# A minibinder for a DUF1653 domain-containing protein

The target was a DUF1653 domain-containing protein from Bacillales.

Target sequence: MRDLQFQIQQHSLYRHYKGKLYYVMGLAEHSETNELMVVYHALYGDNEMWVRPLEMFLSEVEESKENPTGQKYRFELVQ

Starting binder sequence: GLLSPNTPMFVVPVKSAAQAARTRSLLRDSARFALVRELRFENDVATLRMRSGNVVAVLLLMEGASEEEAEREARQ

All structures were predicted, and the binding outcomes came from scoring their interfaces rather than from measurement.

## The binder's first helix and outlying positions

The first step, A57R in the binder's fourth strand, decreased predicted affinity. Neither alanine nor arginine made lasting contact with the target, so the contacts did not explain the loss. The starting design remained the template, the best design so far.

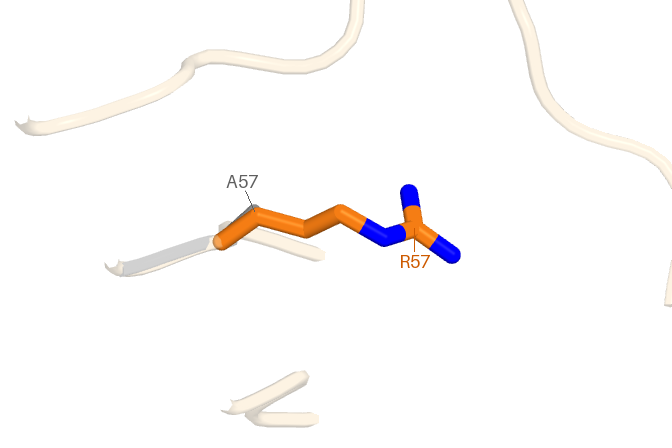
A57R with the old binder superposed on the new pose, old side chain gray and new orange; target residues, blue elsewhere, were too distant to draw. In every panel, a dashed line is a polar contact in that particular model; only those that persist from model to model count as bonds in the text.

Pairing Q19K in the first helix with S52L in a loop had a strongly negative predicted effect. Binder Gln19 had rested against target Gly45 and hydrogen-bonded to target Asp46, while binder Ser52 had only grazed target Gln79. The variant could not be placed reliably, and neither replacement could be blamed alone.

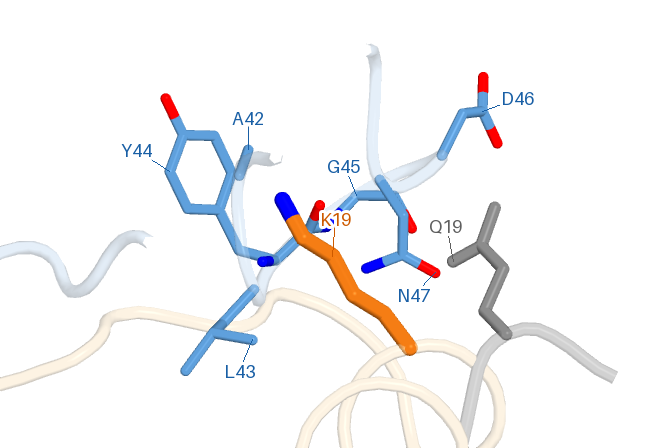
Q19K, superposed on the template's pose, beside target residues Ala42 to Asn47.

The helix replacement D29R left predicted affinity essentially unchanged. Arginine reached target Tyr23, whereas aspartate had lacked a steady partner, but the added contact brought no evident benefit and was not kept.

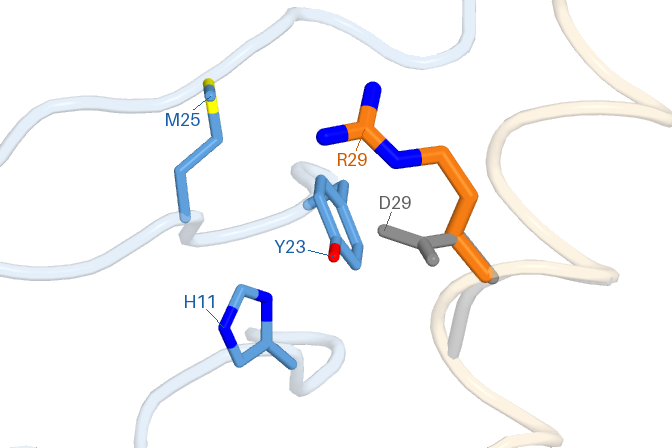
D29R with target His11, Tyr23 and Met25.

L27Y, in the same helix, was far inferior by the score. Leucine had lightly touched target Leu43, and with tyrosine no dependable binding arrangement emerged. The larger, hydroxyl-bearing ring may have fitted this nonpolar surface poorly.

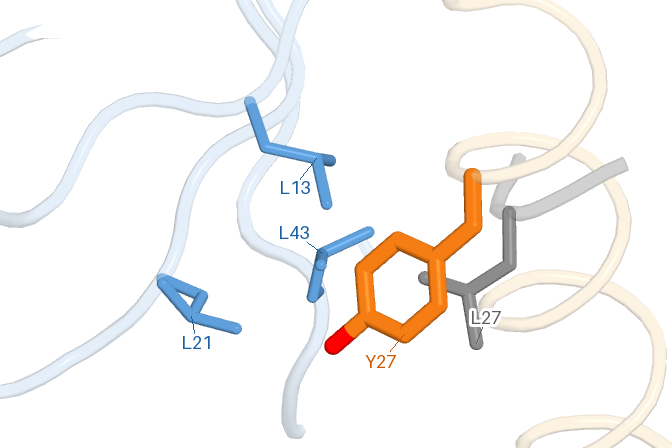
L27Y, overlaid on the template's pose, near target Leu13, Leu21 and Leu43.

Predicted affinity fell sharply with T23K, one helical turn away. Threonine had hydrogen-bonded to target Asn47, whereas the lysine variant's position on the target was uncertain. A long, charged side chain was possibly hard to accommodate here.

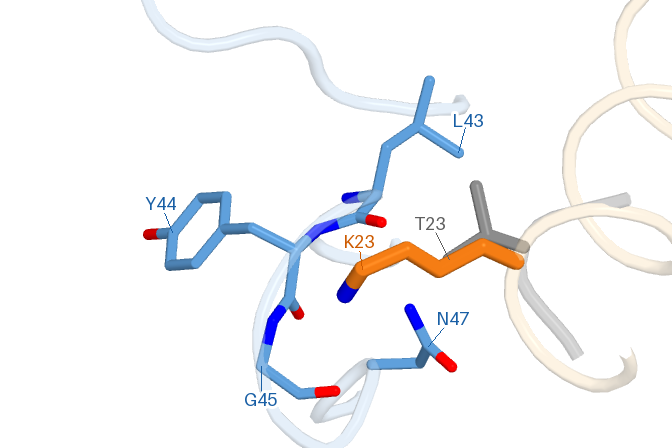
T23K, overlaid on the template's pose, near target Leu43, Tyr44, Gly45 and Asn47.

The next step, L27E, had a large negative predicted effect and yielded no trustworthy complex. Where leucine had brushed target Leu43, a carboxylate would probably have shed water without finding a compensating partner.

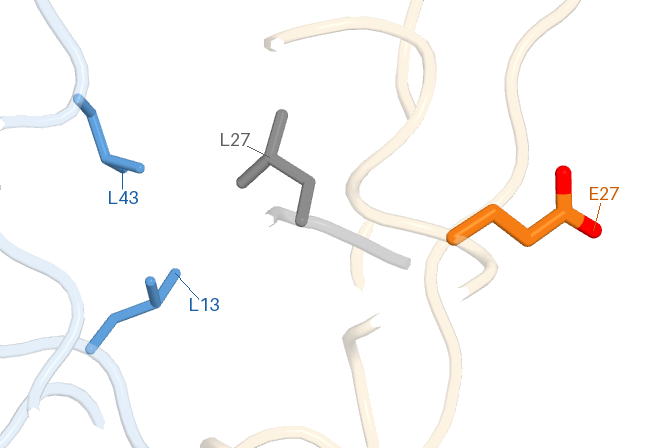
L27E, superposed on the template's pose, beside target Leu13 and Leu43.

## Around target Tyr23 and Tyr44

S30A, in the first helix, increased predicted affinity and became the template. Serine had made no persistent contact, but alanine settled against target Leu13 and Tyr23, suggesting that this patch preferred a nonpolar group to a hydroxyl. Binder Gln19 also gained a hydrogen bond to the backbone of target Gly45.

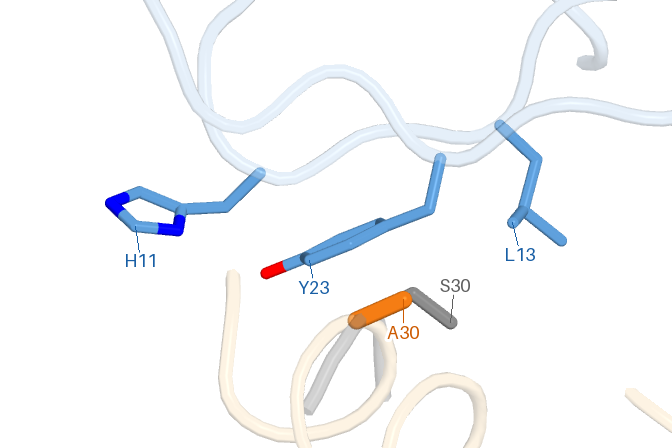
S30A with target His11, Leu13 and Tyr23.

On this template, D29R was inferior by the score. Binder Asp29 now both touched and hydrogen-bonded to target Tyr23, and arginine preserved only the packing. Losing that bond may have outweighed a new salt bridge between binder Lys15 and target Asp46.

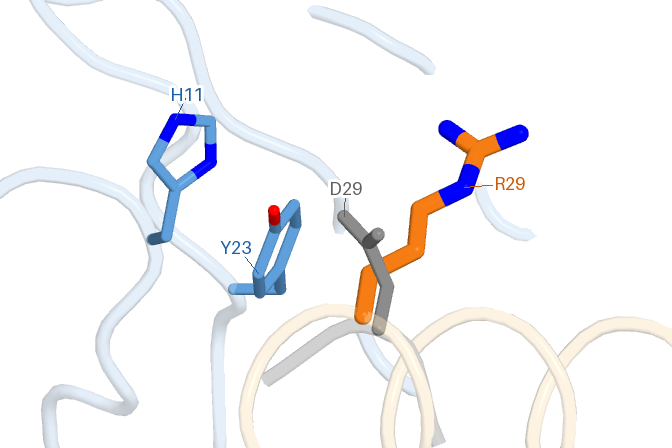
D29R with target His11 and Tyr23.

Combining D29R with the loop replacement L35E greatly decreased predicted affinity. The hydrogen bond to target Tyr23 disappeared again, and glutamate only skimmed target Gln9 and Leu77, against which leucine had packed. New contacts elsewhere did not compensate. Since D29R alone had cost less, the additional loss probably came from putting charge at a hydrophobic contact.

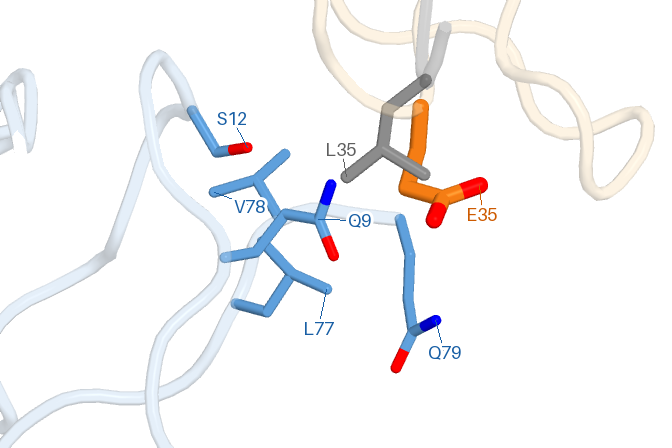
L35E with target Gln9, Ser12, Leu77, Val78 and Gln79.

The predicted effect of P13V, in the first strand, was neutral. Both proline and valine made only glancing contact with target Tyr44 and Gly45. Binder Gln19 lost its bond to the target's Gly45 backbone without apparent cost, and the template stayed as it was.

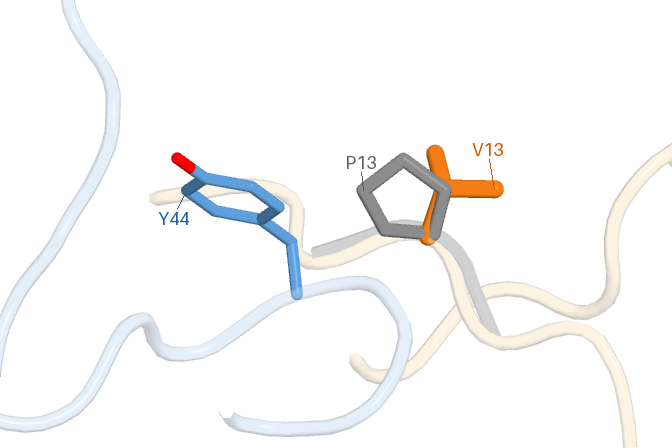
P13V beside target Tyr44.

A variant carrying A30F in the helix and F33S in the following loop proved far inferior by the score. The new phenylalanine lay against target Ser12, Leu13 and Tyr23, while serine retained little of the old ring's contact with target His11. The binder shifted, and its Leu27 lost contact with target Leu13 and its Asp29 the bond to target Tyr23. Crowding, removal of the loop's ring, or both could have been responsible.

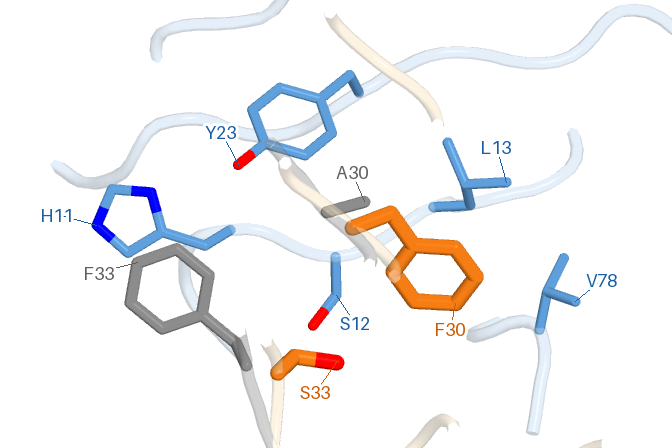
A30F and F33S with target His11, Ser12, Leu13, Tyr23 and Val78.

Together, the helix replacements T23V and L26M had a positive predicted effect, and both entered the template. Valine gave up threonine's hydrogen bond to target Asn47. Methionine kept leucine's packing against target Tyr23 and His41, but not against Leu43 and Asn47.

Nearby, binder Gln19 switched its hydrogen bond from target Asp46 to Asn47, binder Lys15 formed a salt bridge with target Asp46, and binder Pro13 met target Tyr44. Binder Asp29 loosened its hold on target Tyr23. The rearranged polar contacts may have supplied the gain, which could not be assigned to either replacement alone.

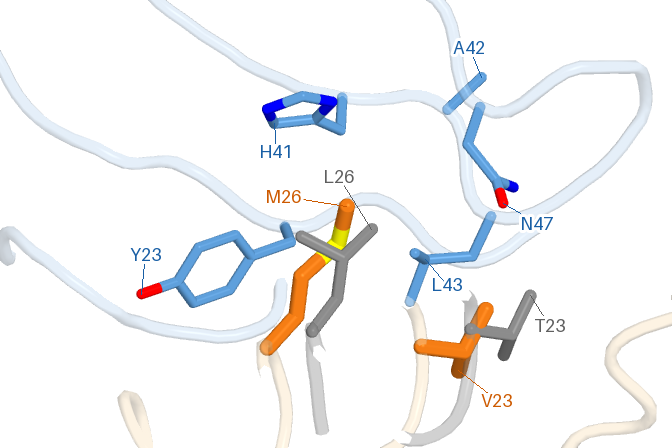
T23V and L26M with target Tyr23, His41, Leu43 and Asn47.

Predicted affinity decreased with V12I in the first strand. Both side chains rested on target Leu43, but binder Pro13 lost its packing with target Tyr44, and binder Arg22 displaced Gln19 as the hydrogen-bond partner of target Asn47. The extra carbon seemed to disturb neighboring contacts without improving its own.

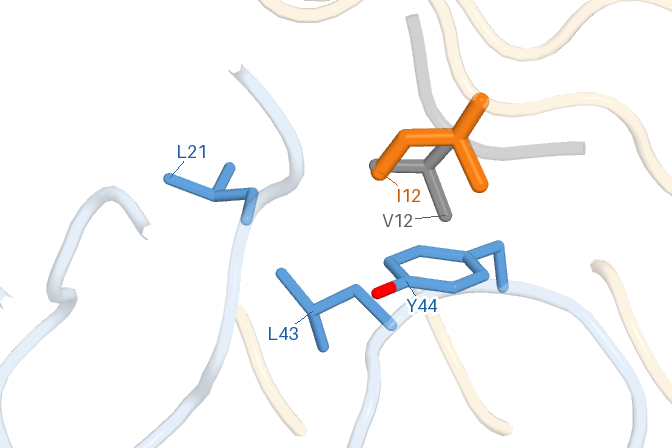
V12I with target Leu21, Leu43 and Tyr44.

Applied jointly, P13V and D29R were inferior by the score. Arginine packed against target His11 and Tyr23, which aspartate had scarcely reached, but valine lacked proline's close fit to target Tyr44, and binder Gln19 let go of target Asn47. Each replacement had been neutral on an earlier template, suggesting that their effects depended on the surrounding contacts.

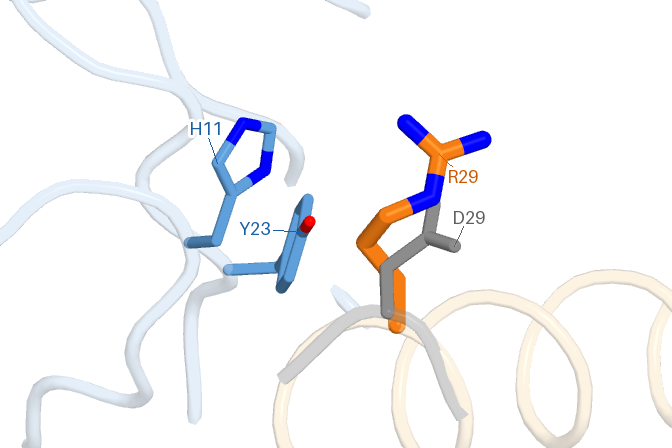
D29R beside target His11 and Tyr23.

A30V was superior by the score and was carried forward. Alanine had by then only marginal contact with target His11 and Tyr23, whereas valine nestled against target Ser12, Leu13 and Tyr23. Its compact, branched side chain plausibly filled space that alanine left empty, without the shift seen in the phenylalanine-containing variant.

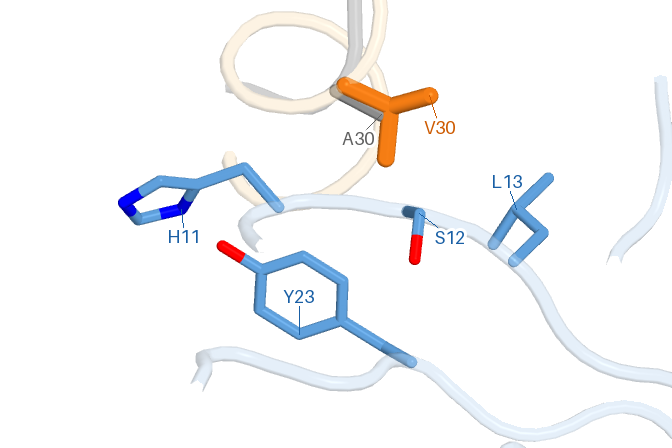
A30V with target His11, Ser12, Leu13 and Tyr23.

## The interface rim and target Leu13

The loop replacement P8E made no appreciable difference to predicted affinity and was not retained. Proline had lacked a stable partner, while glutamate formed a salt bridge with target Arg15. The binder shifted and gained hydrogen bonds elsewhere, but such polar contacts may only have repaid the cost of displacing water.

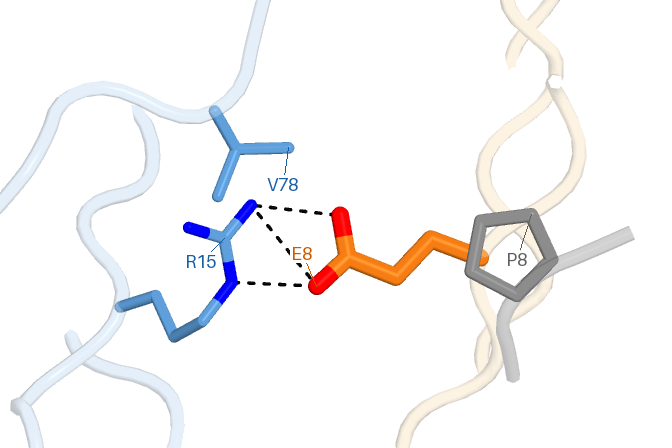
P8E with target Arg15 and Val78.

In the fourth strand, N54F had a negative predicted effect. Asparagine had hydrogen-bonded to the backbone of target Gln79, whereas phenylalanine could only lean against that residue. Neither this packing nor a new bond from binder Ser52 to the same backbone appeared to make up the loss.

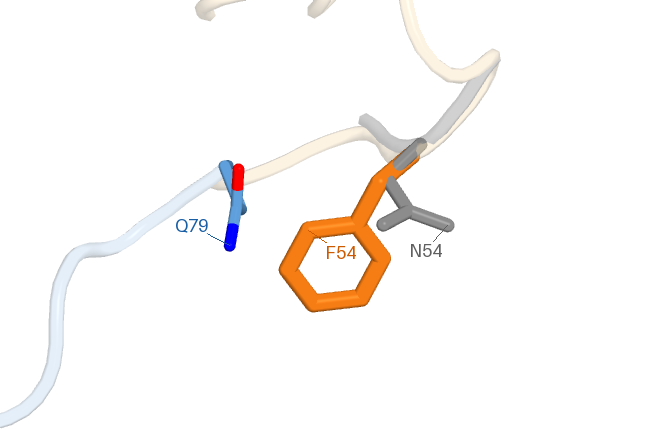
N54F beside target Gln79.

R51K, in a loop, was level with the template by the score and was not adopted. Neither positively charged side chain engaged the target consistently, although binder Ser52 again gained a bond to the target's Gln79 backbone.

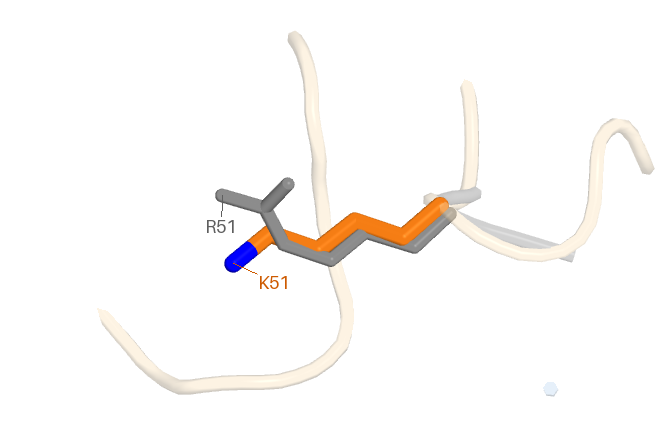
R51K, with no target residue near enough to draw.

Repeating L27Y on the current template decreased predicted affinity steeply. Leucine now sat against target Leu13, and the tyrosine variant again had no reliable placement. Together with the glutamate result, this suggested a site intolerant of added bulk or polarity.

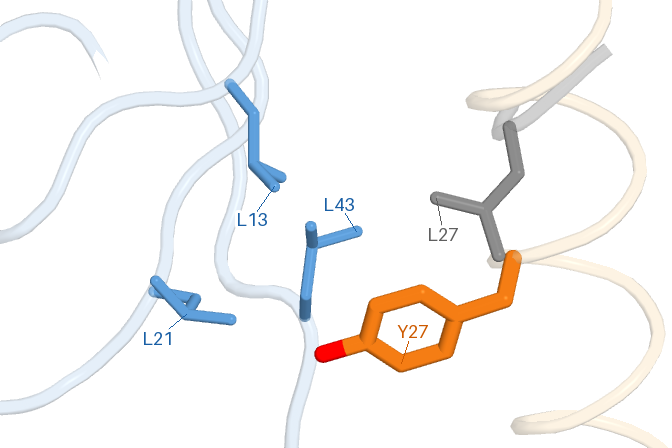
L27Y, overlaid on the template's pose, near target Leu13, Leu21 and Leu43.

## The interface as a whole

The best design carried T23V, L26M and S30V, the last reached by way of alanine. Its predicted affinity was far above that of the start, and its interface was modelled with confidence.

Final binder sequence: GLLSPNTPMFVVPVKSAAQAARVRSMLRDVARFALVRELRFENDVATLRMRSGNVVAVLLLMEGASEEEAEREARQ

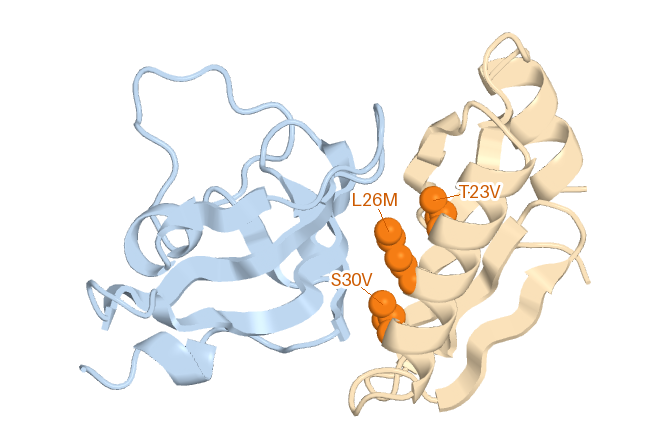
The final complex, target pale blue and binder pale orange, with side chains that differ from the start as orange spheres.

The predictions favored a binder helix with moderately sized nonpolar side chains: Val30 against target Ser12, Leu13 and Tyr23, Leu27 against target Leu13, and Met26, introduced with Val23, against target Tyr23 and His41. Around it, binder Val12, Pro13, Phe33 and Leu35 covered target Leu43, Tyr44, His11 and Leu77, respectively. Binder Phe10, Met50 and Val56 also supplied packing but were never varied.

The favored polar contacts joined binder Lys15 to target Asp46, binder Gln19 to target Gly45 and Asn47, binder Asp29 to target Tyr23, and binder Asn54 to the target's Gln79 backbone.

On the binder, the predictions argued against tyrosine or glutamate at position 27, lysine at 23, isoleucine at 12, phenylalanine at 54, arginine at 57 and probably glutamate at 35, while arginine at 29 never helped. Overall, they favored a snug nonpolar fit with the surrounding polar contacts supported, rather than added charges or large rings.